A binder at this site has to cover hydrophobic side chains while accommodating the carboxylates around them. The target, a DUF2007 domain-containing protein from Verrucomicrobiota, presents helices bearing methionine and isoleucine, a short strand and a glutamate-rich tail. The binder is a nanobody of 122 residues.

Target: MITVAECANVDEALMIKSMLAGSGIEALVPDEFTAQNAPPYLFAGRGVRVQVNEDDAQNAREIIASLEIEES

Starting nanobody: QVQLVETGGGLVQAGGSLRLSCAASGNFSHKSIMGWYRQAPGKQRELVAAIMSNGAAYYADSVQGRFTISRDNAKNAVYLQMNSLTPEDTAVYFCNALRKKSRSGSDFALYWGQGTQVTVSS

Computed backbone of the complex, before any changes:
Amino acid sequence: MITVAECANVDEALMIKSMLAGSGIEALVPDEFTAQNAPPYLFAGRGVRVQVNEDDAQNAREIIASLEIEES
Amino acid sequence: QVQLVETGGGLVQAGGSLRLSCAASGNFSHKSIMGWYRQAPGKQRELVAAIMSNGAAYYADSVQGRFTISRDNAKNAVYLQMNSLTPEDTAVYFCNALRKKSRSGSDFALYWGQGTQVTVSS
């Protein structure tokens, strides 16, 4: 499993996971329940990870890169 | 800035239907992913459905077959058709949209609406 995104929060990670699933790529958010369900748990300053199989990593990165960047 | 406004919530009897609408103001394009989350009292917020620019959709298992997400790219709007509603669908429903802040791989911006209440009575 390769990390393809480190999101600021679980909501972003789940949106990324759903985008990859809609494109036929299985993705995991291994920290999903820790980040949601444990209020005393302080997230360690790392992003919430979105992971895919190594064979899907390049395609997943390309799909993530296709999102529109905020307009200036 | 960017604002998302939900409409269409309300009270409905079990077995009934509602259609939620979400309109984006500002310069959203069809290249964003848009979706719906919901939060029931005492529960964590959960992703309900999401739709990509090409129309491909994702649904949570709990709503698959009952809910349909669609979008109107010309209006920057997304819709959630909710059929066969049960009291377990009672929640505040939030529209959201995801974009990137920069070309870096993990610098995202997630925009939220204020939510619309859906109440399903028995």

Initially, the nanobody's framework and CDRs meet the target helix that includes D11, M15 and M19. CDR3 also reaches the target's strand at E6, its later helix at I64 and its tail at L67 to E70. Each variant is built on the template, the best design so far. All structures and changes in binding described here are predictions, with no measurement behind them.

## Variant 1: S106P

The S106P variant is predicted to bind about as well as the template, which stays unchanged. Serine hydrogen-bonds to the backbone of target E6, whereas proline only grazes that residue, so the bond appears dispensable.

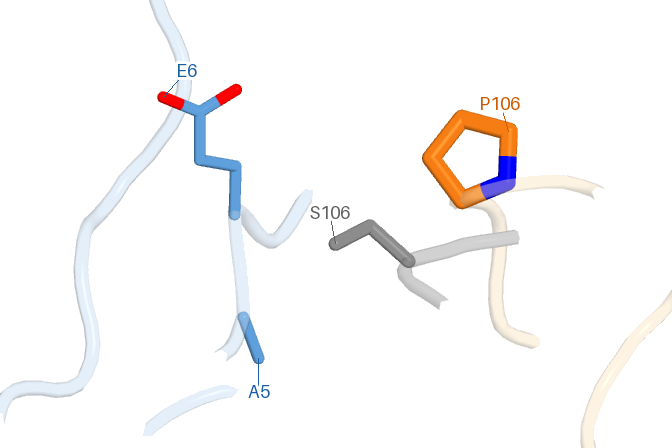
S106P beside target A5 and E6, with the old side chain gray, the new one orange and target residues blue. The close-ups each come from a single predicted structure, whose polar contacts are dashed; only those that persist from model to model count as bonds in the text.

## Variant 2: G35A/R103K

G35A/R103K is likely a wash, and neither replacement is kept. Alanine adds a methyl group against target M15, and lysine lies against target I69 as arginine does, preserving the charge.

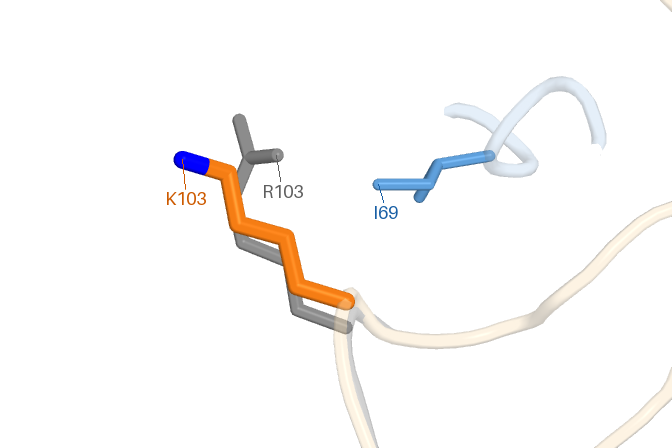
R103K beside target I69.

## Variant 3: R99Y/Y111W

With R99Y/Y111W, predicted binding stays put, and so does the template. Tyrosine still rests on target E68 and E70 but forfeits the salt bridge to E68. Tryptophan retains the hydrogen bond to target E70 and adds packing there, so gains and losses may cancel.

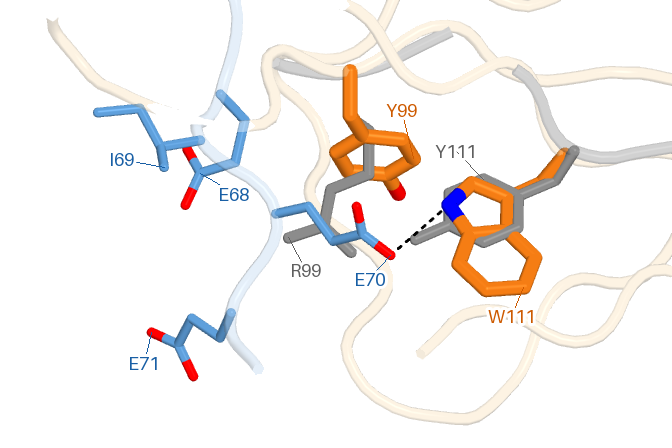
R99Y/Y111W along target E68 to E71.

## Variant 4: K100R/G105Y

Against the template, K100R/G105Y wins on predicted binding, and both replacements are carried forward. Arginine preserves the backbone pairing with target E68 and E70 and reaches further, hydrogen-bonding to the backbone of A65.

Where glycine has no lasting contact, tyrosine lies against target R61 and I64 and hydrogen-bonds to the R61 backbone, while its own backbone pairs with E6. CDR3 thus seems better fastened to the later helix, though either replacement could be responsible.

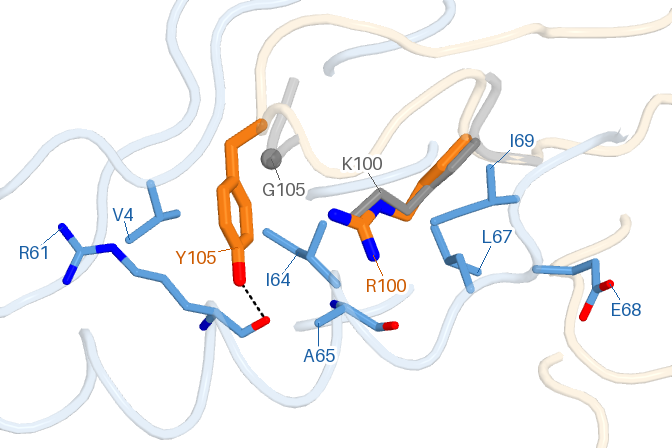
K100R/G105Y among target residues including R61, I64 and A65.

## Variant 5: I33L

The I33L variant is expected to bind better and becomes the template. This CDR1 side chain keeps target M15 and M19 but gives up L67, so the contacts alone do not explain the gain. Moving the branch point away from the backbone may ease the fit against the methionines.

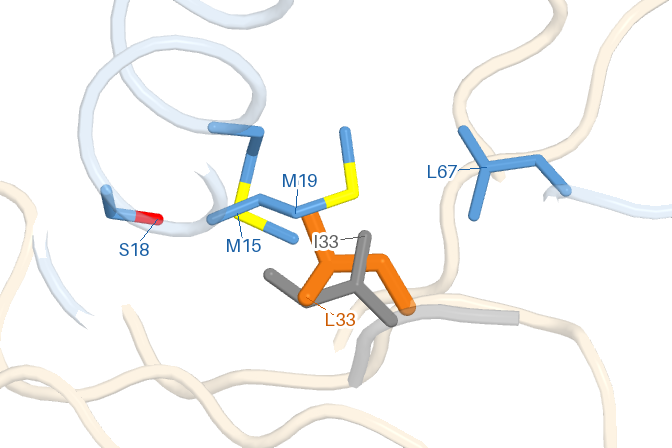
I33L with target M15, S18, M19 and L67.

## Variant 6: A57H

A57H likely makes no difference and is set aside. Alanine and histidine alike only brush target G22, suggesting that this CDR2 position is peripheral.

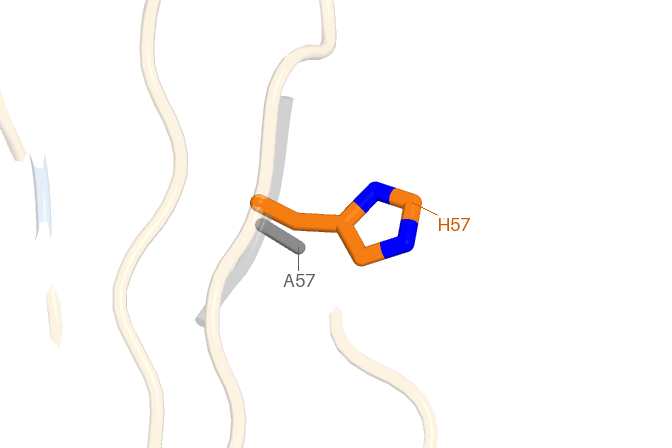
A57H, with no target residue near enough to draw.

## Variant 7: F28K/A50T/A57H/D107G

Predicted binding goes up with F28K/A50T/A57H/D107G, and all four enter the template. At position 50, alanine scarcely reaches target S18, whereas threonine hydrogen-bonds to it and also nestles against M15. The other new residues only skim the target, and binder S29 loses its hold on target E68. Threonine's hydroxyl and methyl suit a serine beside a methionine, but its contribution is not isolated.

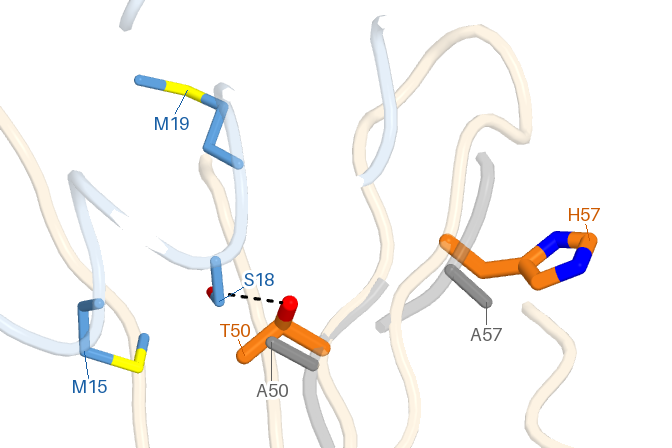
A50T and A57H, with target M15, S18 and M19.

## Variant 8: R103K

R103K ties with the template on computed binding and is not adopted. Lysine has less contact with target I69 than arginine does, which apparently matters little.

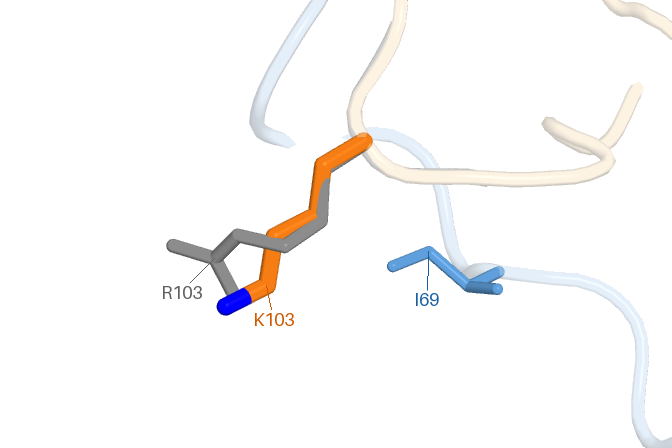
R103K near target I69.

## Variant 9: K31T/L33D/R103S/F108I

The K31T/L33D/R103S/F108I variant is predicted to bind far worse and is dropped. Binder F108 spans target A5, C7, I16 and I64, and of these isoleucine retains only I16. Aspartate at 33 loses target M15 and brings a charge against M19 and L67. Either could spoil the hydrophobic interface, although threonine also loses backbone pairing with target E68, and serine hardly reaches I69.

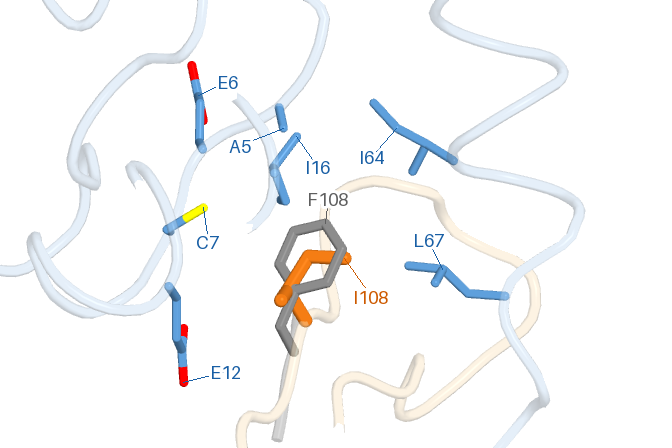
F108I among target residues including A5, C7, I16 and I64.

## Variant 10: L98S/G107I

L98S/G107I is likely a large setback, so the template stands. Leucine fits against target E12, M15 and I16, while the small, polar serine only just reaches M15. Position 107 remains marginal to target E6, making a gap at 98 the more plausible cause, though losing glycine could also strain CDR3.

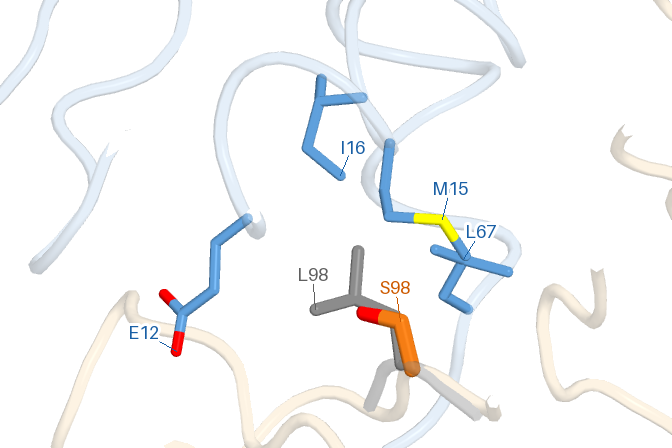
L98S facing target E12, M15, I16 and L67.

## Variant 11: Y58H/Y105R

With Y58H/Y105R, modelled binding holds level, and neither is kept. Histidine stays against target A21 and hydrogen-bonds to S18. Arginine gives up the tyrosine's bonds and packing and puts a like charge near target R61. The contacts do not explain this tolerance, which cautions against crediting Y105 alone for variant 4.

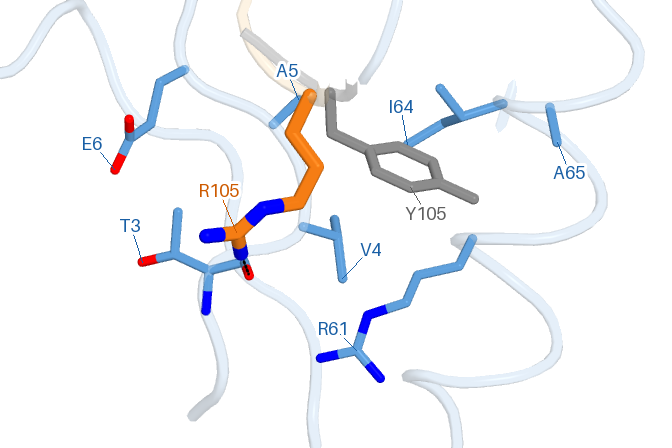
Y105R near target residues including E6, R61 and I64.

## Variant 12: T50R/S106T

Against the template, T50R/S106T loses heavily on predicted binding and is discarded. Arginine hydrogen-bonds to the backbone of target S18 and M19 but leaves M15, while framework Y37 and L47 lose packing against target D11 and M15, respectively. Threonine at 106 merely adds contact with target E6. The long arginine probably disturbs how the framework sits on the helix.

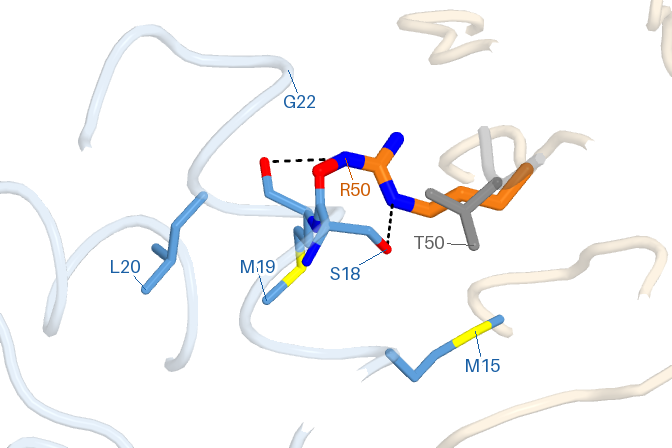
T50R beside target residues including M15, S18 and M19.

## Variant 13: R100F/F108K

The R100F/F108K variant is expected to bind worse and is not retained. Phenylalanine at 100 touches target I64 and L67 but lacks the hydrogen bonds to A65, E68 and E70. Lysine at 108 bonds to the backbone of target E6, yet loses A5 and I64 and carries charge into a nonpolar patch. Both may contribute.

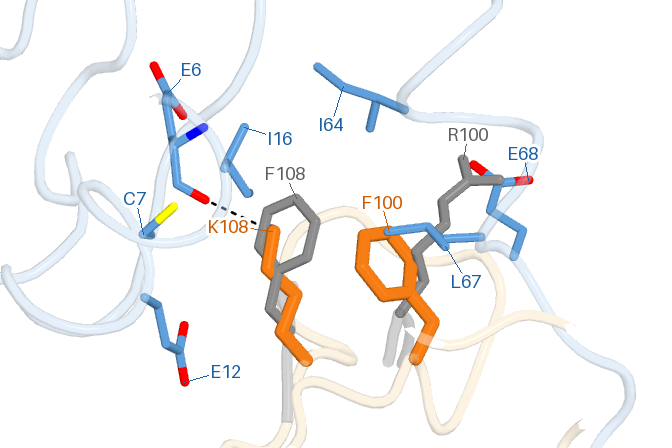
R100F/F108K with target residues including E6, I16, I64 and L67.

## Variant 14: L33I/L98I/R100N/F108D

L33I/L98I/R100N/F108D is likely a severe setback and is left behind. Aspartate trades the ring's hydrophobic contacts for a hydrogen bond to target N9, and asparagine loses the backbone pairing with the tail. Isoleucine at 98 leaves target E12 and M15, and L33I undoes an earlier gain. The whole nanobody shifts on the target, so blame is hard to apportion.

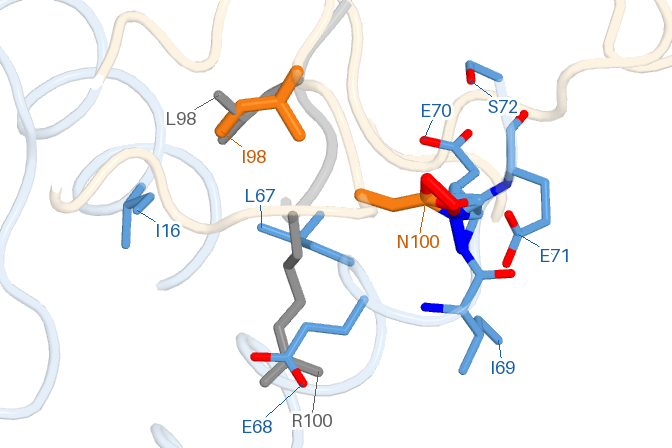
R100N and L98I with target I16 and L67 to S72.

## Variant 15: Y58S/R99Y

Computed binding is essentially unmoved by Y58S/R99Y, leaving the template as it is. Serine largely withdraws from target S18 and A21. Tyrosine lies along target E68 and E70 without arginine's salt bridge, here made to E70. Neither the ring at 58 nor the charge at 99 seems essential.

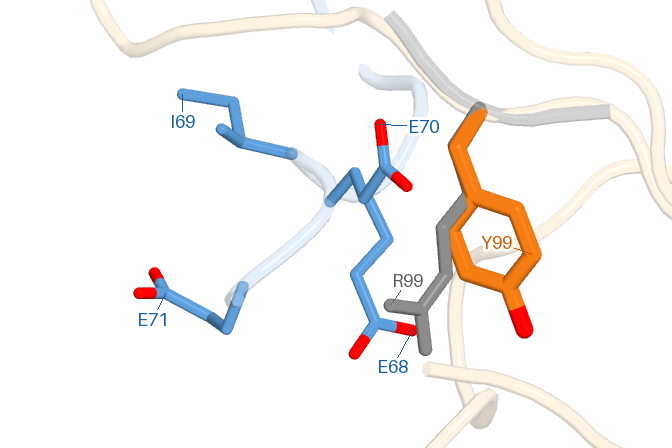
R99Y along target E68 to E71.

## Variant 16: K28F/K31L

K28F/K31L beats the template on predicted binding and takes its place. The restored phenylalanine, like lysine, only grazes target E68, and leucine actually loses the backbone pairing with that residue. The new contacts come from neighbours: binder S32 hydrogen-bonds to the backbone of target S66, and binder S32 and L33 settle against target L67. The benefit may therefore be indirect, through a rearranged CDR1.

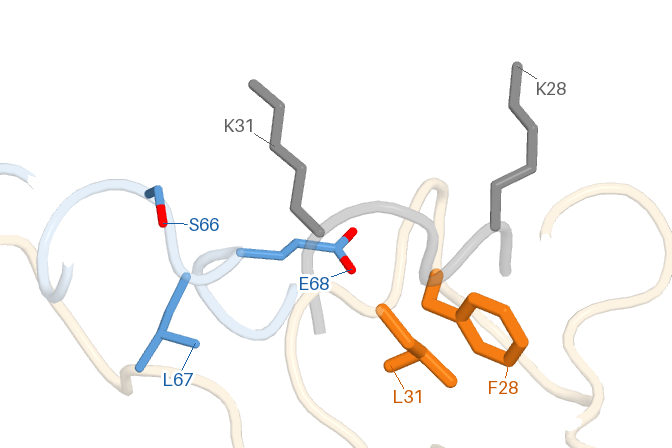
K28F/K31L near target S66, L67 and E68.

## Variant 17: Y111N

Y111N is likely neutral and is not taken up. The shorter asparagine loses the hydrogen bond to target E70, but binder R99 gains a salt bridge to that glutamate, perhaps compensating.

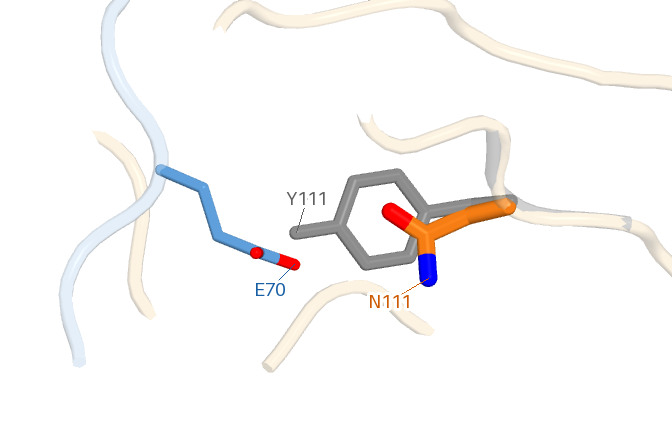
Y111N beside target E70.

## What the target asks of a binder

The best design is variant 16, predicted to bind far better than the start, with a confidently modelled interface. It carries K31L/I33L/A50T/A57H/K100R/G105Y/D107G.

Final nanobody: QVQLVETGGGLVQAGGSLRLSCAASGNFSHLSLMGWYRQAPGKQRELVATIMSNGAHYYADSVQGRFTISRDNAKNAVYLQMNSLTPEDTAVYFCNALRRKSRSYSGFALYWGQGTQVTVSS

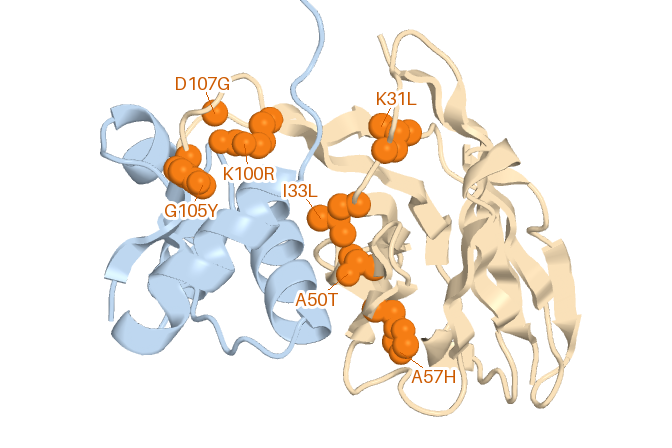
The final complex, with the target pale blue, the binder pale orange and side chains that differ from the start as orange spheres.

The predictions favor a hydrophobic centre: binder L33 against target M15 and M19, binder L98 against target M15 and I16, and a phenylalanine at 108 bridging the strand and helices. Beside this, they favor a compact hydrogen-bonding residue at 50, and arginine at 100 with its backbone paired to the tail. Binder Y105 fits against the later helix but appears replaceable. Framework Y37 and R45 hold target D11, though neither is varied.

The binder's rim, at 57, 58, 99, 103, 106 and 111, is forgiving, and the acidic tail does not seem to demand positive charge at every nearby position. Although the evidence comes from combined replacements, the predictions argue against charge at 33 or 108, a small polar residue at 98, a long charged one at 50, and any change at 100 that unpairs the tail.